# A nanobody against a WYL domain-containing protein

The surface covered by this nanobody, on a WYL domain-containing protein from Psychrobacter sanguinis, comprised a helical stretch, a loop and neighbouring strands. All structures and binding effects described here were computed rather than measured.

Target sequence: MILRLKINHIAAQHLTERPLSNDQTLEKLDEKNLLLTATVMNTVRLEDWLISMSHMSEVLEPVKLREMIIDRLTDGLNQYTK

Starting nanobody: EVQLVESGGGLVQAGDSLRLSCTASGRGYFPVYMAWFRQAPGKEREFVSVINRLLGTTDYADSVRGRFSISADSAKNTVYLQMNSLKPEDTAVYYCAVTNRIGLIDVRDPSEYTHWGQGTQVTVSS

Predicted structure:
Amino acid sequence: MILRLKINHIAAQHLTERPLSNDQTLEKLDEKNLLLTATVMNTVRLEDWLISMSHMSEVLEPVKLREMIIDRLTDGLNQYTK
Amino acid sequence: EVQLVESGGGLVQAGDSLRLSCTASGRGYFPVYMAWFRQAPGKEREFVSVINRLLGTTDYADSVRGRFSISADSAKNTVYLQMNSLKPEDTAVYYCAVTNRIGLIDVRDPSEYTHWGQGTQVTVSS
Repeated sequence: MILRLKINHIAAQHLTERPLSNDQTLEKLDEKNLLLTATVMNTVRLEDWLISMSHMSEVLEPVKLREMIIDRLTDGLNQYTK
Repeated sequence: EVQLVESGGGLVQAGDSLRLSCTASGRGYFPVYMAWFRQAPGKEREFVSVINRLLGTTDYADSVRGRFSISADSAKNTVYLQMNSLKPEDTAVYYCAVTNRIGLIDVRDPSEYTHWGQGTQVTVSS
């Protein structure tokens, strides 16, 4: 699948050292945000990584992955607010 | 489209200094690696220097280490090559090269770079 991930510069530095794929590229979105594009497999490891980086990133595509991340983050927040 | 504008070449005497610059322009383009290569007449294109703009790390060919310095201006997508203690052997066309890939296998390999400048001539007379 093609992942499109909105990230800050700190997350981009992490991806330089530990890339998600060999084809990952960056574009500038605005003053604070970059767009990462990468071809990846949808694995539990990828999903866990996306959750771990969720304070510095936003999944834009695929939409199904974005929705699953939102659901996991909602469940995670509920652990702390209840 | 991505466009590279190089400047700063010229004719100088041995021992002189020159500063090259290269600006990458293009809507939304973020050059992660910005590098300089050079090619003397009848020779293969060779690596000179590179900067990683995310990490700030640099690399240099052994022939220029200690004499040349690479730096970048993140606000302008501009890379500079400060060339000190120039020698006749430094005579070449200098090319700016860039890529927005963030995981290169070999930063010194010209095939890693997706966009190239037209080149600027540097001539060092003895």

Numbering runs sequentially along each chain, not by an antibody scheme. At the start, the binder's CDR1 lay against the target's L26, E27, K28 and L34, and CDR2 against A12, Q13, T16 and L26. CDR3 met the target's L15, N22 and the stretch from Q24 to L26. Every swap was in the binder, and each variant was built on and compared with the best design so far, called the working design.

## The CDR loops along the target's strands

The first variant was F30L+L55P. In CDR1, F30 had packed on the target's L26, E27 and L34, while L55 in CDR2 had rested on Q13 and T16. The pair was predicted to weaken binding, and no reliable pose emerged. Leucine offers less surface than a phenyl ring and proline constrains the backbone, so either could have been responsible.

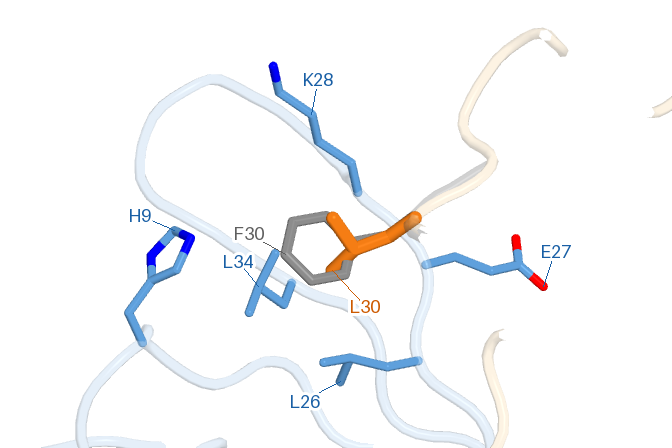
F30L near target L26, E27 and L34, with the old side chain gray, the new one orange and target residues blue. These views use one predicted model apiece and draw its polar contacts as dashes; only those that persist from model to model count as bonds in the text.

G28K+F30M replaced the same ring along with binder G28, whose backbone had hydrogen-bonded to that of target K28. The predicted outcome was a large loss of affinity, with no dependable placement. A lysine facing the target's lysine might be repelled, and flexible methionine might substitute poorly for a flat ring.

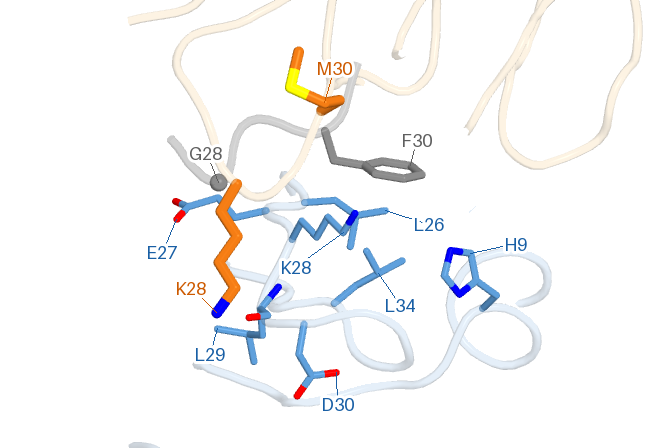
G28K+F30M overlaid on the earlier pose, near target L26, E27, K28 and L34.

G28M+N100F paired that glycine with CDR3's N100, which had packed on target T25 and hydrogen-bonded to the L26 backbone, partly through its own backbone. In the prediction, this variant fell far short of the working design. Its pose was uncertain, and both swaps had added bulk where the two backbones met.

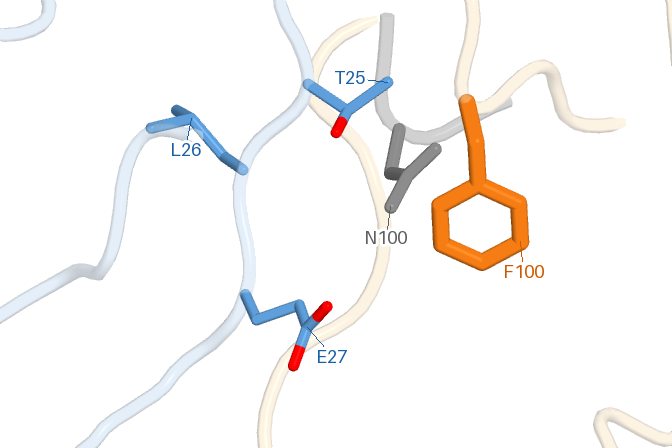
N100F overlaid on the earlier pose, beside target T25, L26 and E27.

G28I changed only the glycine paired with target K28. It seemed to diminish predicted affinity sharply and left no trustworthy pose. Glycine allows close approach and backbone angles that a branched residue resists, and the loop probably relied on one or both.

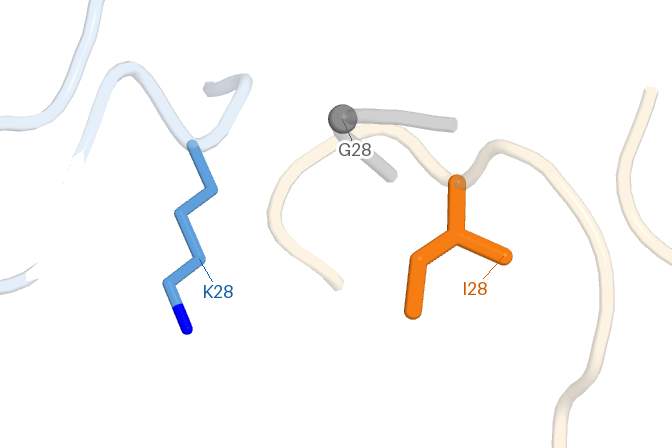
G28I overlaid on the earlier pose, beside target K28.

## CDR3 and its neighbours

I102Y altered a CDR3 residue that had packed on the target's L15, Q24 and L26. This swap greatly weakened modelled binding, and the nanobody could not be placed reliably. The space between the target's leucines was probably ill suited to a large ring with a polar tip.

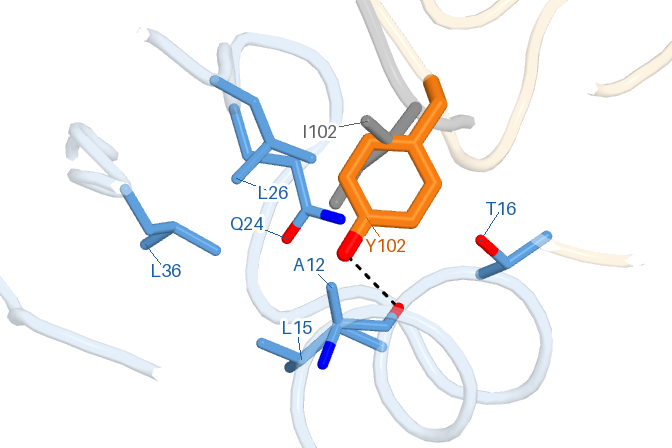
I102Y among target L15, T16, Q24 and L26.

G28A+I102Y combined that tyrosine with a methyl group on the glycine facing target K28. Binding was predicted to be much weaker, again without a settled pose. Since I102Y had done this alone, the variant said little about alanine.

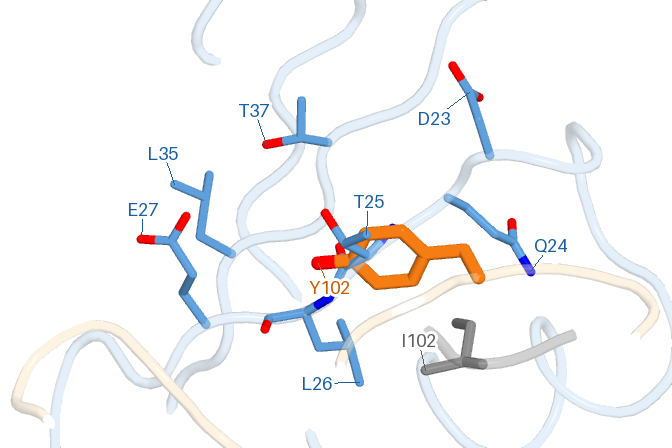
I102Y from the double variant, overlaid on the earlier pose near target Q24, T25 and L26.

G103N gave a side chain to a CDR3 position that had made no lasting target contact. The predicted outcome was a gain of affinity. N103 packed on target P19, although binder I102 lost touch with L15. Reaching the target's loop apparently outweighed that loss, and the variant became the working design.

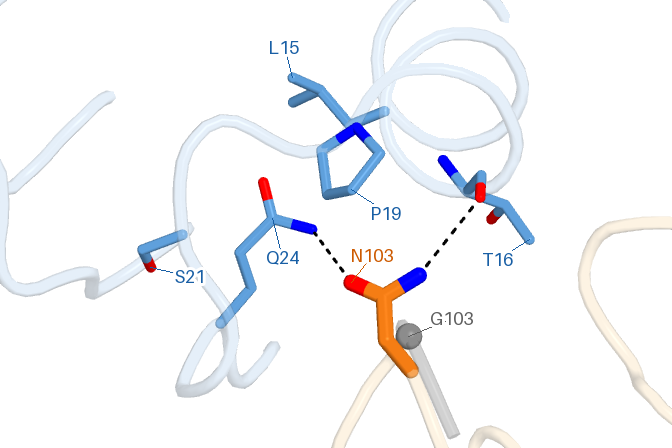
G103N near target T16, P19, S21 and Q24.

G28I+L54Y changed the CDR1 glycine and CDR2's L54, which had packed on target A12 and L26 and made a backbone hydrogen bond to Q13. Its computed binding badly underperformed the working design, with no credible pose. G28I had been enough for that earlier, so tyrosine's effect remained unknown.

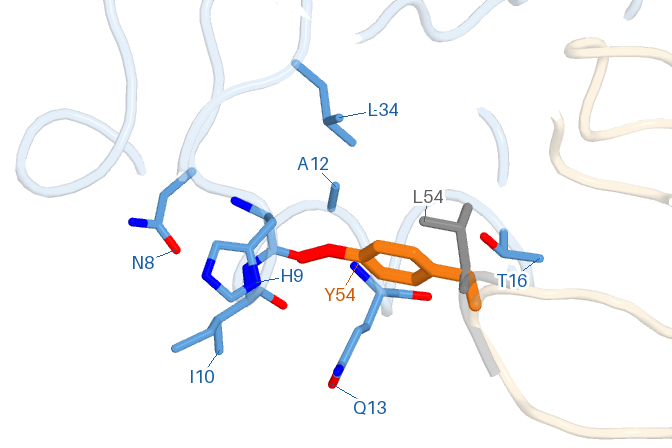
L54Y near target H9, A12, Q13 and T16.

F30Y+N100T added a hydroxyl to the ring on target L26, E27 and L34, and shortened the residue bonded to the L26 backbone. Together they seemed to cut predicted affinity steeply, and the pose was unresolved. A hydroxyl can be costly to bury, and threonine lacks asparagine's reach, but the two effects could not be separated.

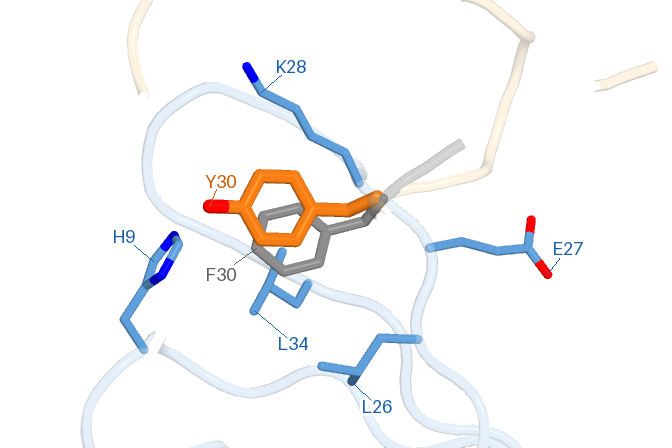
F30Y overlaid on the earlier pose, near target L26, E27 and L34.

R101Y+I102L changed adjacent CDR3 residues. R101 had hydrogen-bonded to the backbone of target N22, while I102 by then packed on T16, Q24 and L26 and paired its backbone with Q24. The swaps strengthened predicted binding and were both kept. Y101 lay on target D23 and T25, and L102 packed on L15, Q24, T25 and L26 while retaining the backbone bond. Binder L55 lost contact with T16. Broader packing plausibly outweighed the lost arginine bond, though neither swap could be credited alone.

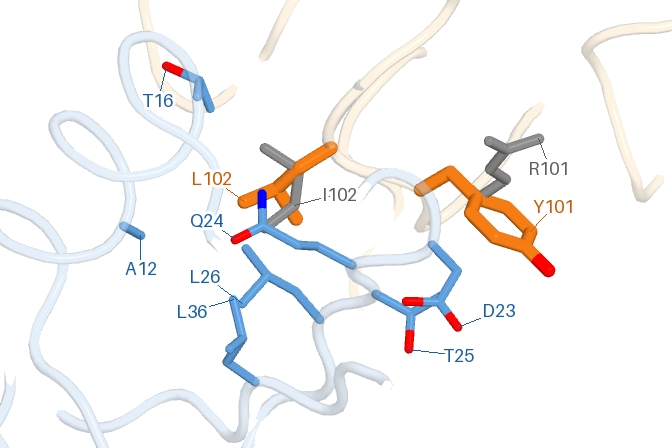
R101Y+I102L against target D23, Q24, T25 and L26.

G28V+N100V put valines at the positions whose backbones had paired with target K28 and L26. Modelled binding became far weaker, and no pose was convincing. Valine branches close to the backbone and has no amide, so it may have disturbed either pairing.

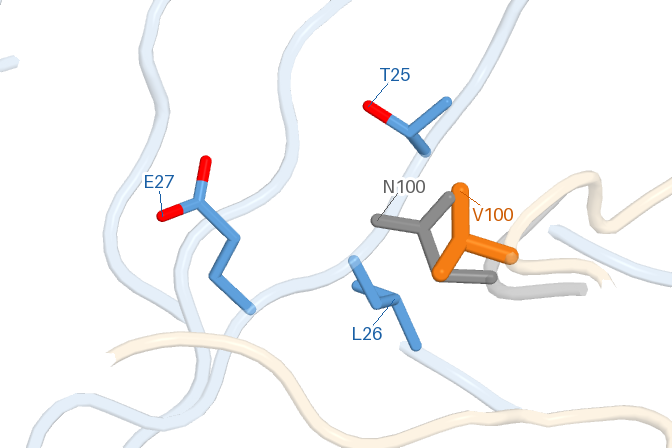
N100V overlaid on the earlier pose, beside target T25, L26 and E27.

## The target's helix and the adjoining patch

L54K put a charge in place of the leucine on target A12 and L26. The predicted outcome was a heavy loss of affinity, without a reliable pose. This nonpolar spot probably offered nothing to compensate for stripping water from a lysine.

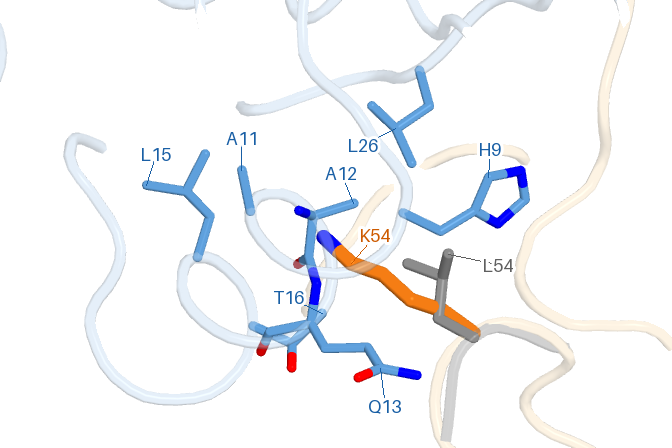
L54K overlaid on the earlier pose, near target A12, Q13 and L26.

Y101F+L102F removed the hydroxyl from the ring on target D23 and T25, and enlarged the leucine on L15 and Q24 to L26. Predicted binding fell far below that of the working design, and placement was uncertain. Crowding at 102 would agree with I102Y, although the missing hydroxyl might also have mattered.

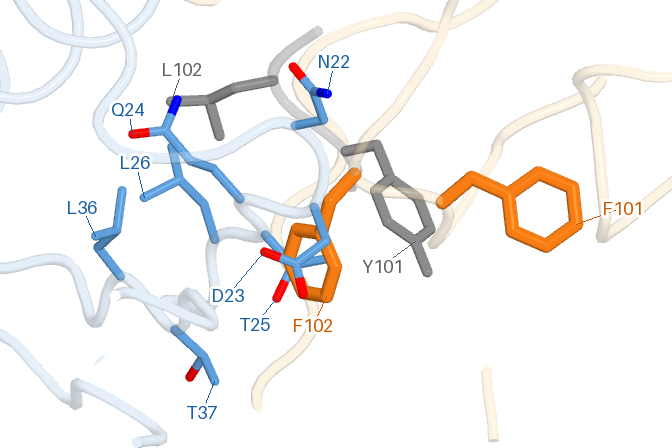
Y101F+L102F overlaid on the earlier pose, near target D23, Q24, T25 and L26.

L102V+N103T shortened that leucine and its neighbour N103, which in the working design packed on target P19 and hydrogen-bonded to Q24 and the T16 backbone. The pair seemed to diminish computed affinity greatly. V102 kept its backbone bond to target Q24 but exchanged L15 for T16, which binder L55 also regained. T103 only grazed P19, S21, N22 and Q24. Shorter reach, including the loss of the amide's hydrogen bonds, was a likely cause.

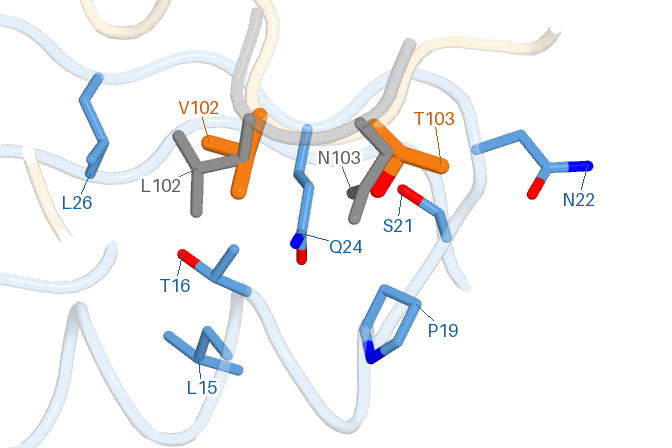
L102V+N103T near target L15, T16, P19 and Q24.

L55I rearranged the branching of a CDR2 residue that now touched only target Q13. It left predicted binding about as it was and was not carried forward. I55 packed on both Q13 and T16, a reminder that an added contact need not improve a design.

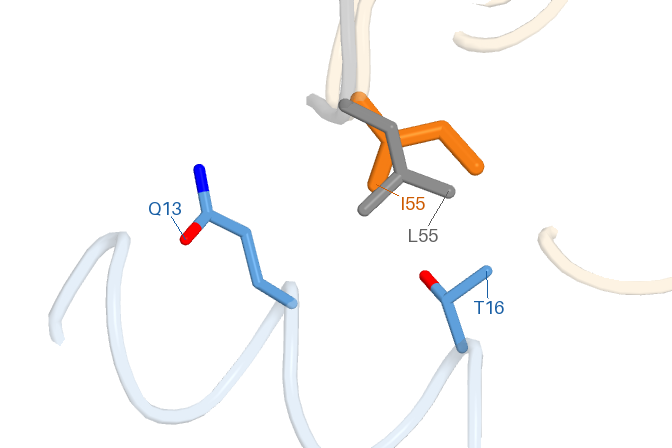
L55I beside target Q13 and T16.

V32L lengthened a CDR1 side chain that had packed on target L26. It was predicted to weaken binding severely. L32 held no stable target contact, binder L54 lost L26, and N103 lost its bond to the T16 backbone. The extra carbon seemed to have disturbed the seating of the other loops.

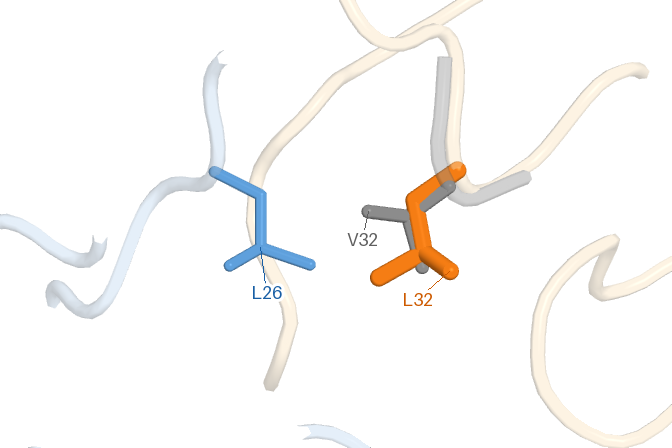
V32L beside target L26.

N100L replaced the asparagine on target T25 and L26 with a nonpolar residue of similar size. The predicted outcome was a large drop in affinity and no dependable pose. This single swap suggested that the amide's bond to the L26 backbone mattered, consistent with every other replacement at 100.

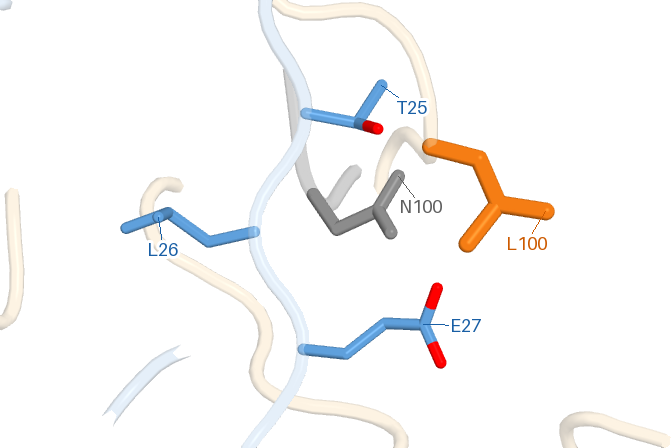
N100L overlaid on the earlier pose, beside target T25, L26 and E27.

L55F+N103L placed a ring at the residue touching target Q13 and removed the amide bonded to T16 and Q24. In modelled binding, the variant trailed the working design by a wide margin, and its pose was undetermined. Lost hydrogen bonding at 103 would fit the threonine variant, but the ring could also have crowded the helix.

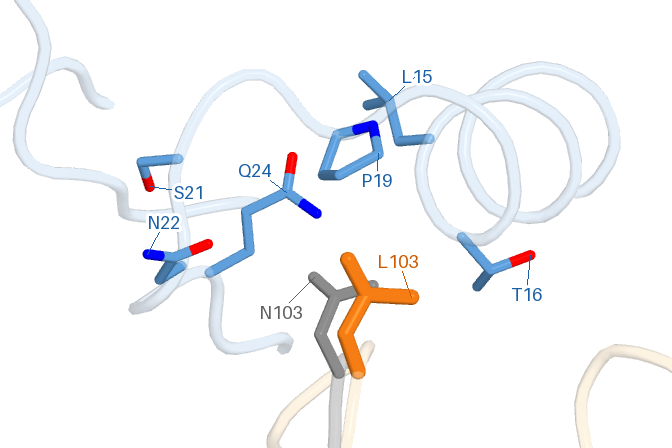
N103L overlaid on the earlier pose, near target T16, P19 and Q24.

L54V trimmed the leucine that had packed on target A12 and L26. It seemed to enhance predicted affinity and was adopted. V54 gave up L26, packed on A12 and Q13, and kept the backbone bond to Q13. Binder L55 regained target T16, while L102 lost T25. A compact nonpolar residue may have let CDR2 settle better against the helix.

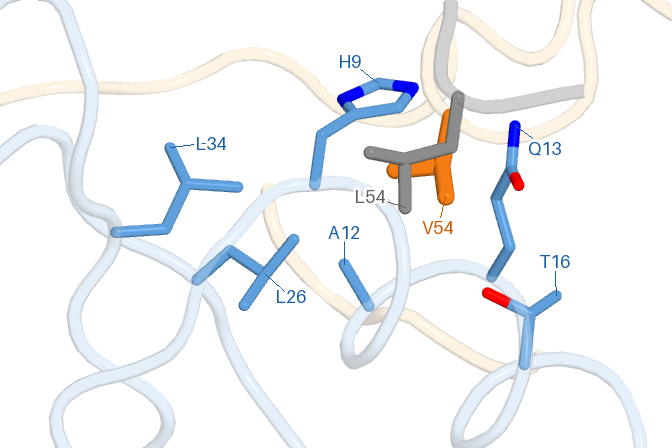
L54V near target A12, Q13, T16 and L26.

## What the target wants from a binder

The best design carried L54V+R101Y+I102L+G103N. It was predicted to bind far better than the starting nanobody, and its interface was modelled with confidence.

Final nanobody: EVQLVESGGGLVQAGDSLRLSCTASGRGYFPVYMAWFRQAPGKEREFVSVINRVLGTTDYADSVRGRFSISADSAKNTVYLQMNSLKPEDTAVYYCAVTNYLNLIDVRDPSEYTHWGQGTQVTVSS

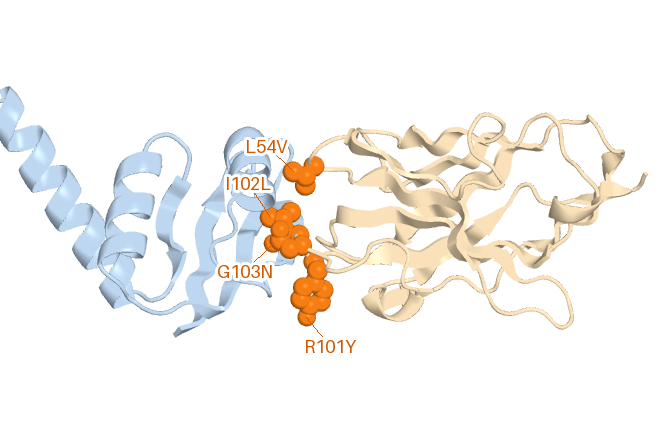
The final complex, with the target pale blue, the binder pale orange and the changed side chains as orange spheres.

The predictions favored backbone pairing along the target's Q24 to K28 stretch, through binder G28, N100 and L102, with glycine retained at 28 and an amide at 100. Around target L26 they favored close nonpolar packing by F30, V32 and L102, although F30 was never changed alone. Against the target's helix they preferred a small aliphatic residue at 54 and accepted leucine or isoleucine at 55. They also favored N103 reaching target T16, P19 and Q24, and Y101 over D23 and T25, the latter introduced only alongside L102.

The clearest changes to avoid, by these predictions, were a bulky branched residue at 28, a longer side chain at 32, lysine at 54, a nonpolar replacement at 100 and tyrosine at 102.